# Nanobody substitutions against a bacterial helix-turn-helix protein

A tryptophan on a helix, touched by both CDR1 and CDR3 of the starting nanobody, marked this site on a bacterial HTH hxlR-type domain-containing protein. All structures and effects on binding came from computation, not experiment.

Target sequence: MQQVPYVCGLAPAIDVISGKWKALLLWAIAEKPCRFGELKRAVPGITEKMLIQHLRELEADGIVHREVFHEIPPKVVYSATELGASLNKALEPLGAWGDAHITEISARRQRKASAISHGSESM

Starting nanobody: QVQLVESGGGLVQAGDSLRLSCAASGRTFSVVLMGWFRQAPGKERERVASINVMTGGTDYADSVKGRFTISRDNAKRTLYLQMNTLKPEDTAVYYCAARDVRMRDYWGQGTQVTVSS

Predicted starting complex, target first:
Amino acid sequence: MQQVPYVCGLAPAIDVISGKWKALLLWAIAEKPCRFGELKRAVPGITEKMLIQHLRELEADGIVHREVFHEIPPKVVYSATELGASLNKALEPLGAWGDAHITEISARRQRKASAISHGSESM
Amino acid sequence: QVQLVESGGGLVQAGDSLRLSCAASGRTFSVVLMGWFRQAPGKERERVASINVMTGGTDYADSVKGRFTISRDNAKRTLYLQMNTLKPEDTAVYYCAARDVRMRDYWGQGTQVTVSS
């Protein structure tokens, strides 16, 4: 079963962190190992279902390592792999770009949203 | 790493309105919560209102529900607190706060709000 190959490095980087939550989760995990409950508190508004799914995907992509300590009660800890830490380091300049340009991007999106709502609702 | 600067405080009469502003700067890309706290003389700091940056969900202390509204200006990295129907017991120093995804808290210097009867 052959996966569609990537044609450039940008695509896999984006795919790994795509969505609302994954980049923030990696940012938290890369600083220090985290338990599930700590991550849920760190990203308020994420559901347990979504958190579980994202952690599975990050683990499958080799970005996050899940370790189980067999104590009572069992302790599960998530940490960044070497690959995950390198991806997290690459996110820093992307975050800085966002901070520098969010005002302009947000303003342009607000004008588009206002133009849509000024017209009648359409399907 | 995140800087917060409040403005808009002052002296007003009971029943008046004020709008507080909080300008955020620095490394805000991982901020997930923002809010307003207040501290009256001799009392502990208390949460007034909060907003989830990711979902837009808001939460208010019971003492201000229906009178205060927290909001963000998506274009300016600015947090607002609209305070209507002010009471003398709302007199306090009001602080803007932010929390990032690494559980770090950032605080402004505070702005004084005084409500005379």

Numbering is sequential along each chain rather than by an antibody scheme. Residues belong to the binder unless marked as the target's.

## Variant 1: F29Y

F29 in CDR1 lay against target W27, G95 and D99, with a backbone hydrogen bond to the aspartate. F29Y gave a predicted poorer binder than the start. Tyrosine kept those contacts, while framework N74 lost its backbone hydrogen bond to target S106. The local contacts did not explain the decline.

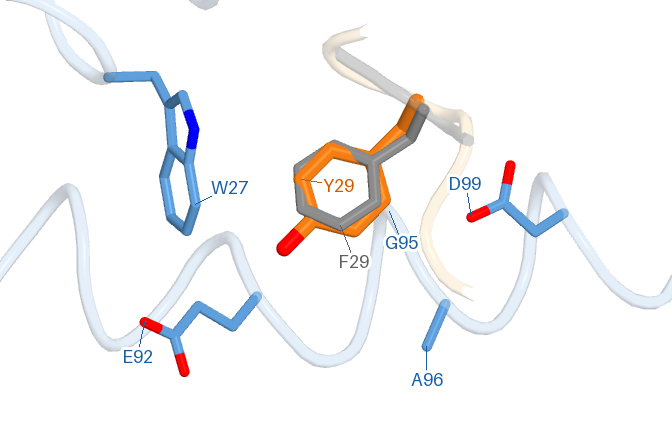
F29Y, with the old side chain gray, the new one orange, and target residues including W27, G95 and D99 blue. Only one of the repeated predictions is pictured each time, with dashes for its possible hydrogen bonds; the description keeps to bonds found in a majority of the models.

## Variant 2: N52L and V101A

N52 in CDR2 hydrogen-bonded to the backbone of target P44, and V101 in CDR3 touched target L24, W27, A28 and A42. With N52L and V101A, predicted affinity improved, making this the best design so far.

Leucine rested on target P44, and alanine kept only target W27. V32 gained target L24 and T55 gained target W21 and G45, although N74 lost its hydrogen bond. Leucine may have suited the nonpolar proline ring while alanine let neighboring loops settle closer, but neither was tested alone.

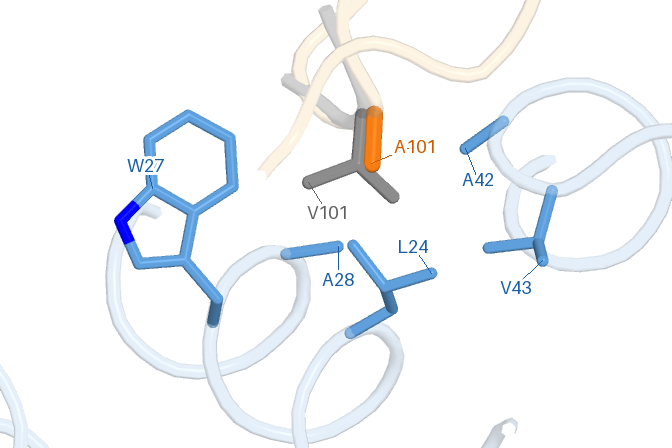
V101A beside target L24, W27, A28 and A42.

## Variant 3: V32L and T55I

V32 in CDR1 touched target L24 and P44, and T55 in CDR2 touched target W21 and G45. V32L with T55I made a far worse binder in the prediction. No reliable bound arrangement emerged, perhaps because one or both positions lacked room for a larger side chain.

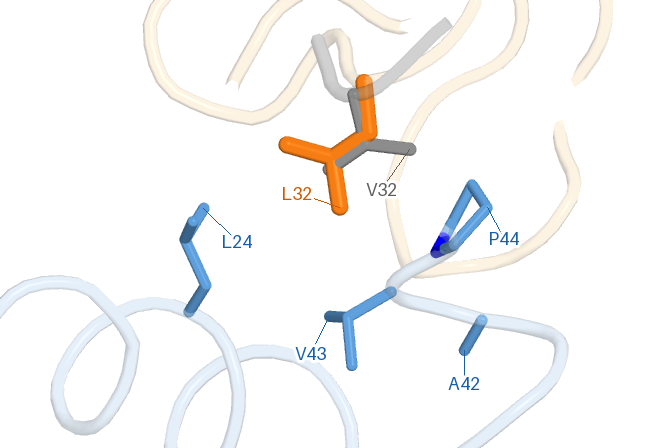
V32L beside target L24 and P44.

## Variant 4: S30D and A101M

S30 in CDR1 and A101 in CDR3 both met target W27. Following S30D and A101M, the nanobody was expected to bind far less tightly than the best design so far. It could not be placed with confidence. Either a charge or a long side chain beside the tryptophan could have disrupted the fit.

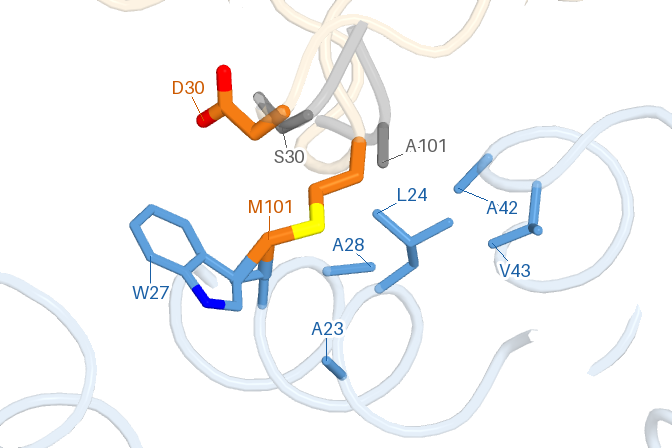
S30D and A101M near target L24, W27 and A42.

## Variant 5: R102K

R102 in CDR3 lay along target W27 and E31 and hydrogen-bonded to the tryptophan's backbone. For R102K, predicted affinity fell sharply. Lysine still touched both residues but lost the bond, and D100 and A101 parted from target W27. Positive charge alone seemed insufficient: arginine's guanidinium group probably anchored the loop.

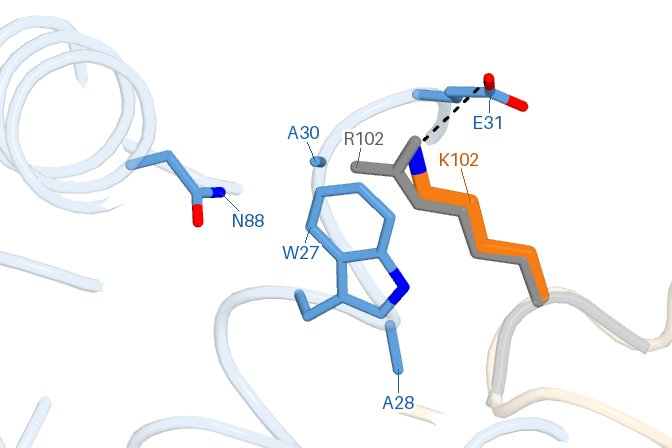
R102K beside target W27 and E31.

## Variant 6: F29W and A101D

F29 contacted target W27, G95 and D99, and A101 touched the same tryptophan. With F29W and A101D, the target was predicted to be held much more weakly. The modelled complex was uncertain. A bulkier ring at 29 or a carboxylate in the nonpolar surroundings of 101 could have been responsible.

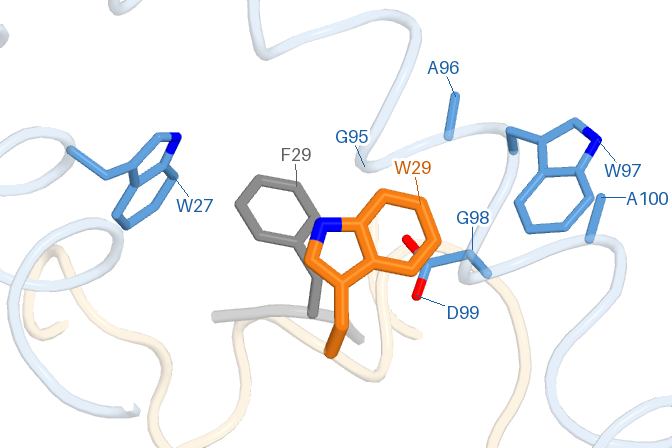
F29W, overlaid on the earlier design's pose, near target W27, G95 and D99.

## Variant 7: G57A, D100S and A101V

G57 in CDR2 had no lasting target contact, while D100 and A101 in CDR3 touched target W27. G57A, D100S and A101V together gave a predicted poorer binder than the best design so far.

Neither A57 nor S100 engaged the target steadily. Valine reached target L24, W27 and A42, but T55 lost target W21. This partly reversed variant 2, suggesting that bulk at 101 held CDR2 away, though the other substitutions may have contributed.

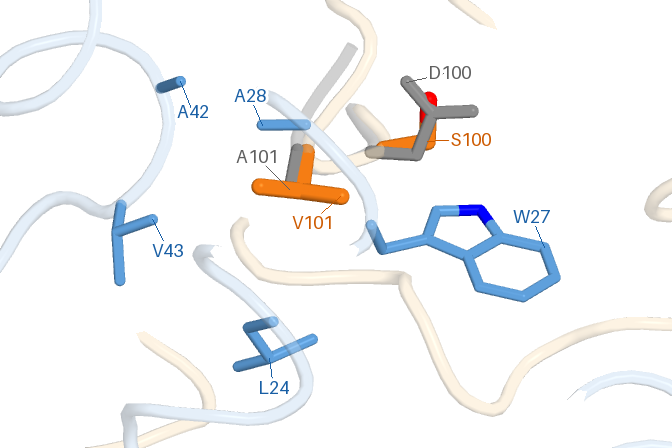
D100S and A101V near target L24, W27 and A42.

## Variant 8: T28I, T55E and R102W

T28 in CDR1 hydrogen-bonded to target D99 through backbone and side chain, T55 touched target W21 and G45, and R102 bonded to the backbone of target W27. With T28I, T55E and R102W, computed affinity diminished greatly. No dependable pose was found. Removing the hydroxyl at 28 and the guanidinium at 102 plausibly cost hydrogen bonds, and the charge at 55 may also have hurt.

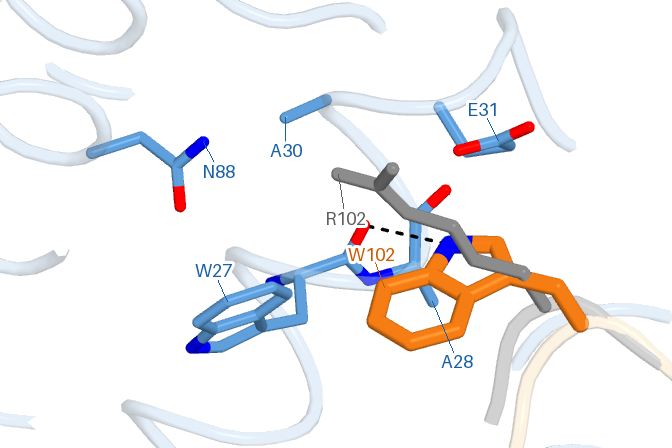
R102W beside target W27 and E31.

## Variant 9: R27K and R102E

R27 in CDR1 only grazed target W27 and D99, whereas R102 lay against target W27 and E31. R27K with R102E was modelled as a far worse binder. Its placement was unresolved. Glutamate could not donate arginine's hydrogen bond and might have repelled target E31, although its effect was not isolated.

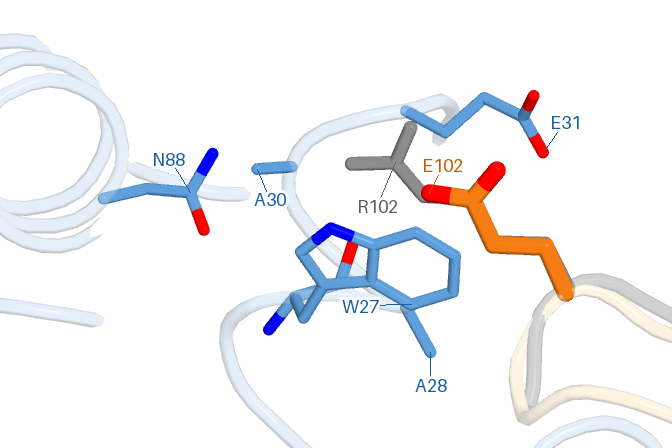
R102E, overlaid on the earlier design's pose, near target W27 and E31.

## Variant 10: F29Y, M103F and D105T

F29 touched target W27, G95 and D99. In CDR3, M103 touched target A42, and D105 made no steady contact. Following F29Y, M103F and D105T, the nanobody was predicted to bind more tightly, and it became the best design so far.

Y29 kept target G95 and D99 but left the tryptophan, and T105 stayed uninvolved. F103 covered target R41 and A42, while binder R99 gained a hydrogen bond to the backbone of target R41. Since F29Y alone had fared worse in the starting design, the broad ring at 103 was a plausible but unproven source of the gain.

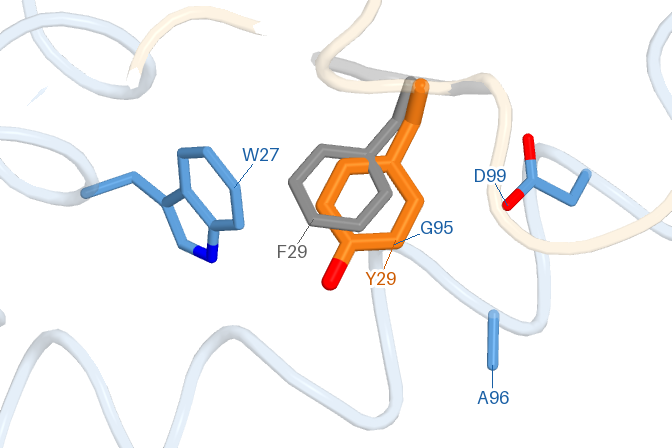
F29Y near target W27, G95 and D99.

## Variant 11: F103L

F103 rested against target R41 and A42. For F103L, predicted affinity fell relative to the best design so far. Leucine reached the same residues, so lost partners did not explain it. A flat ring may have covered that surface more fully than a branched chain.

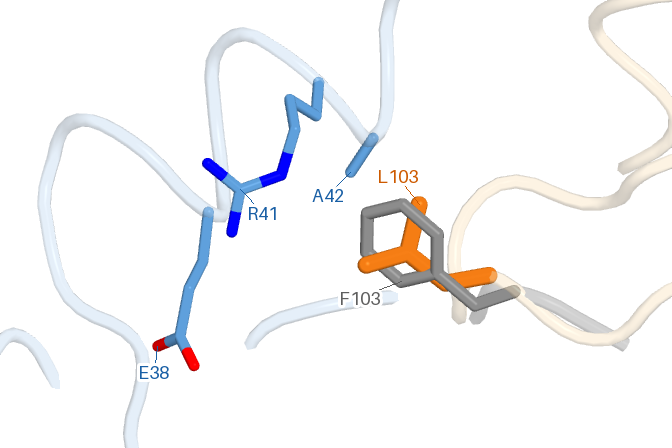
F103L beside target E38, R41 and A42.

## Variant 12: R27Y and F103L

R27 now leaned on target W27, and F103 on target R41 and A42. With R27Y and F103L, the target was expected to be held far more weakly. Tyrosine shifted to target G95 and D99, and leucine kept only target R41. The drop exceeded that for F103L alone, suggesting an added cost from the ring at 27.

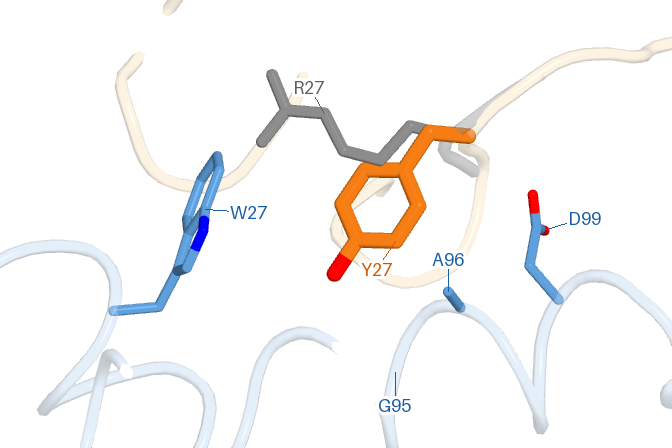
R27Y near target W27, G95 and D99.

## Variant 13: R102N

R102 still contacted target E31 and W27, including the latter's backbone. R102N gave a predicted far poorer binder, with no trustworthy pose. Asparagine can donate hydrogen bonds, but was probably too short to replace arginine here.

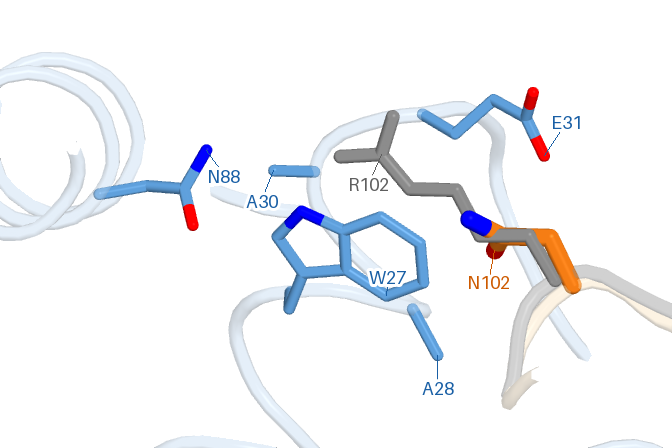
R102N, overlaid on the earlier design's pose, near target W27 and E31.

## Variant 14: R99Q

R99 in CDR3 hydrogen-bonded to the backbone of target R41. With R99Q, computed affinity diminished. Glutamine made no lasting target contact, probably because its shorter side chain could not reach that backbone.

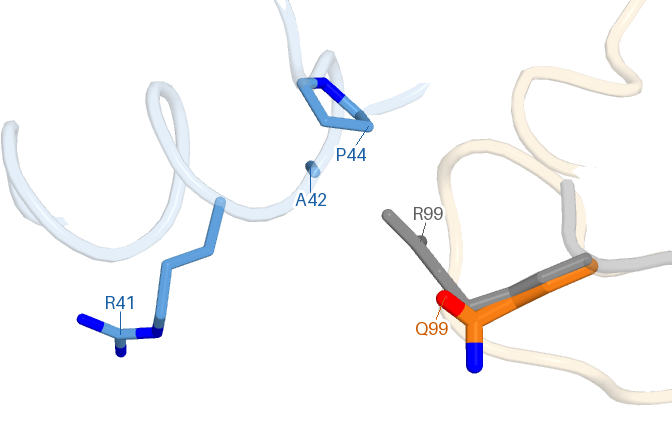
R99Q near target R41, A42 and P44.

## Variant 15: R99L

R99L replaced the same arginine, the partner of the target R41 backbone. The prediction was a far worse binder than the best design so far. Leucine found no steady partner, and a new contact between A101 and target L24 did not compensate. The position appeared to need a long hydrogen-bond donor.

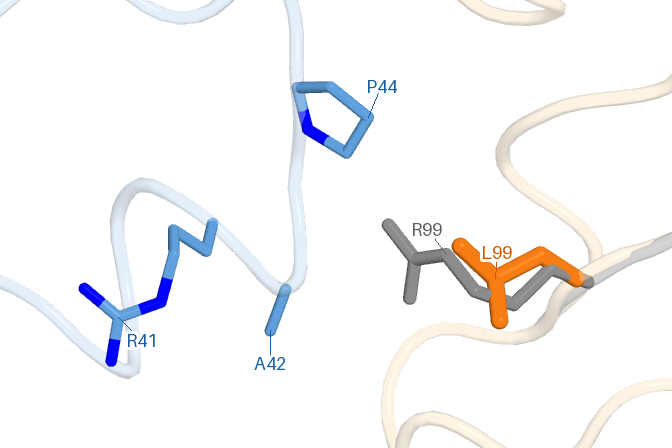
R99L near target R41, A42 and P44.

## Variant 16: Y29N and R102Y

Y29 touched target G95 and D99, and R102 engaged target W27 and E31. Following Y29N and R102Y, the nanobody was expected to bind much less tightly. No convincing complex emerged. Losing R102 may have been enough, given the single substitutions there, so the cost of removing the ring at 29 remained unknown.

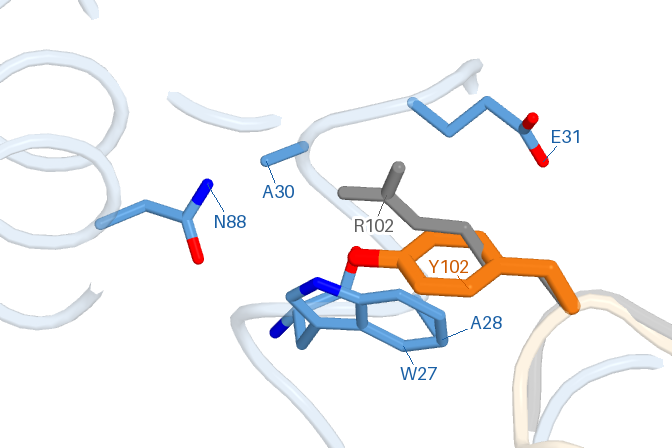
R102Y, overlaid on the earlier design's pose, near target W27 and E31.

## Variant 17: S30G

S30 in CDR1 sat against target W27. For S30G, predicted affinity rose, and the substitution was kept. Glycine only brushed target L24 and W27, but Y29 regained target W27 and A101 gained target L24. Removing the side chain may have given its neighbors room to close around the helix.

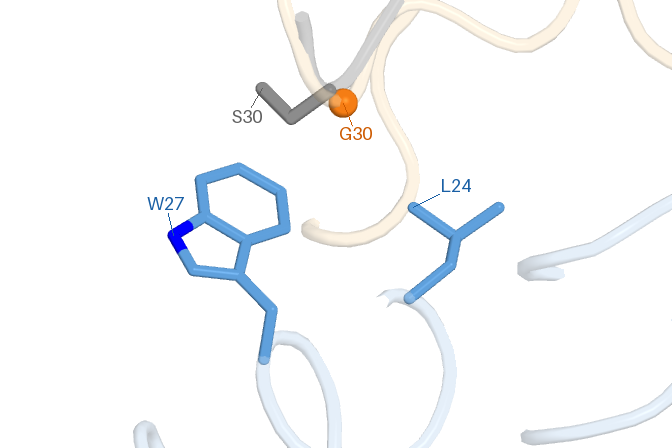
S30G beside target L24 and W27.

## The resulting design

Variant 17 was the best overall, carrying F29Y, S30G, N52L, V101A, M103F and D105T. It was predicted to bind far better than the start, with a confidently modelled interface.

Final nanobody: QVQLVESGGGLVQAGDSLRLSCAASGRTYGVVLMGWFRQAPGKERERVASILVMTGGTDYADSVKGRFTISRDNAKRTLYLQMNTLKPEDTAVYYCAARDARFRTYWGQGTQVTVSS

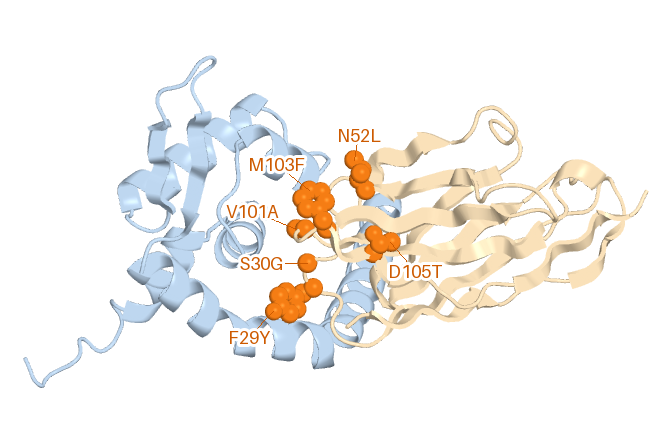
The final complex, with the target pale blue, the binder pale orange, and side chains that differ from the start as orange spheres.

## What this target wants from a binder

The predictions favored a binder that surrounded target W27 with Y29, D100, A101 and R102. Arginine was preferred at 102 and 99, where it reached the backbones of target W27 and R41, respectively. Glycine did better than serine at 30, and phenylalanine better than leucine at 103. Alanine at 101 and leucine at 52, against target P44, were favored as a pair.

In the final model, V32, M54 and T55 covered the largely nonpolar patch of target W21, L24, P44 and G45, and the M54 backbone bonded to target K20. T28 and framework R77 hydrogen-bonded to target D99, and R104 formed a salt bridge with target E31. None of these positions was varied alone.

The predictions argued against replacing R99 or R102, even with lysine at 102. Less certainly, because the substitutions came in combinations, they disfavored tyrosine at 27, added bulk at 32, 55 or 101, and acidic side chains at 30, 55 or 101.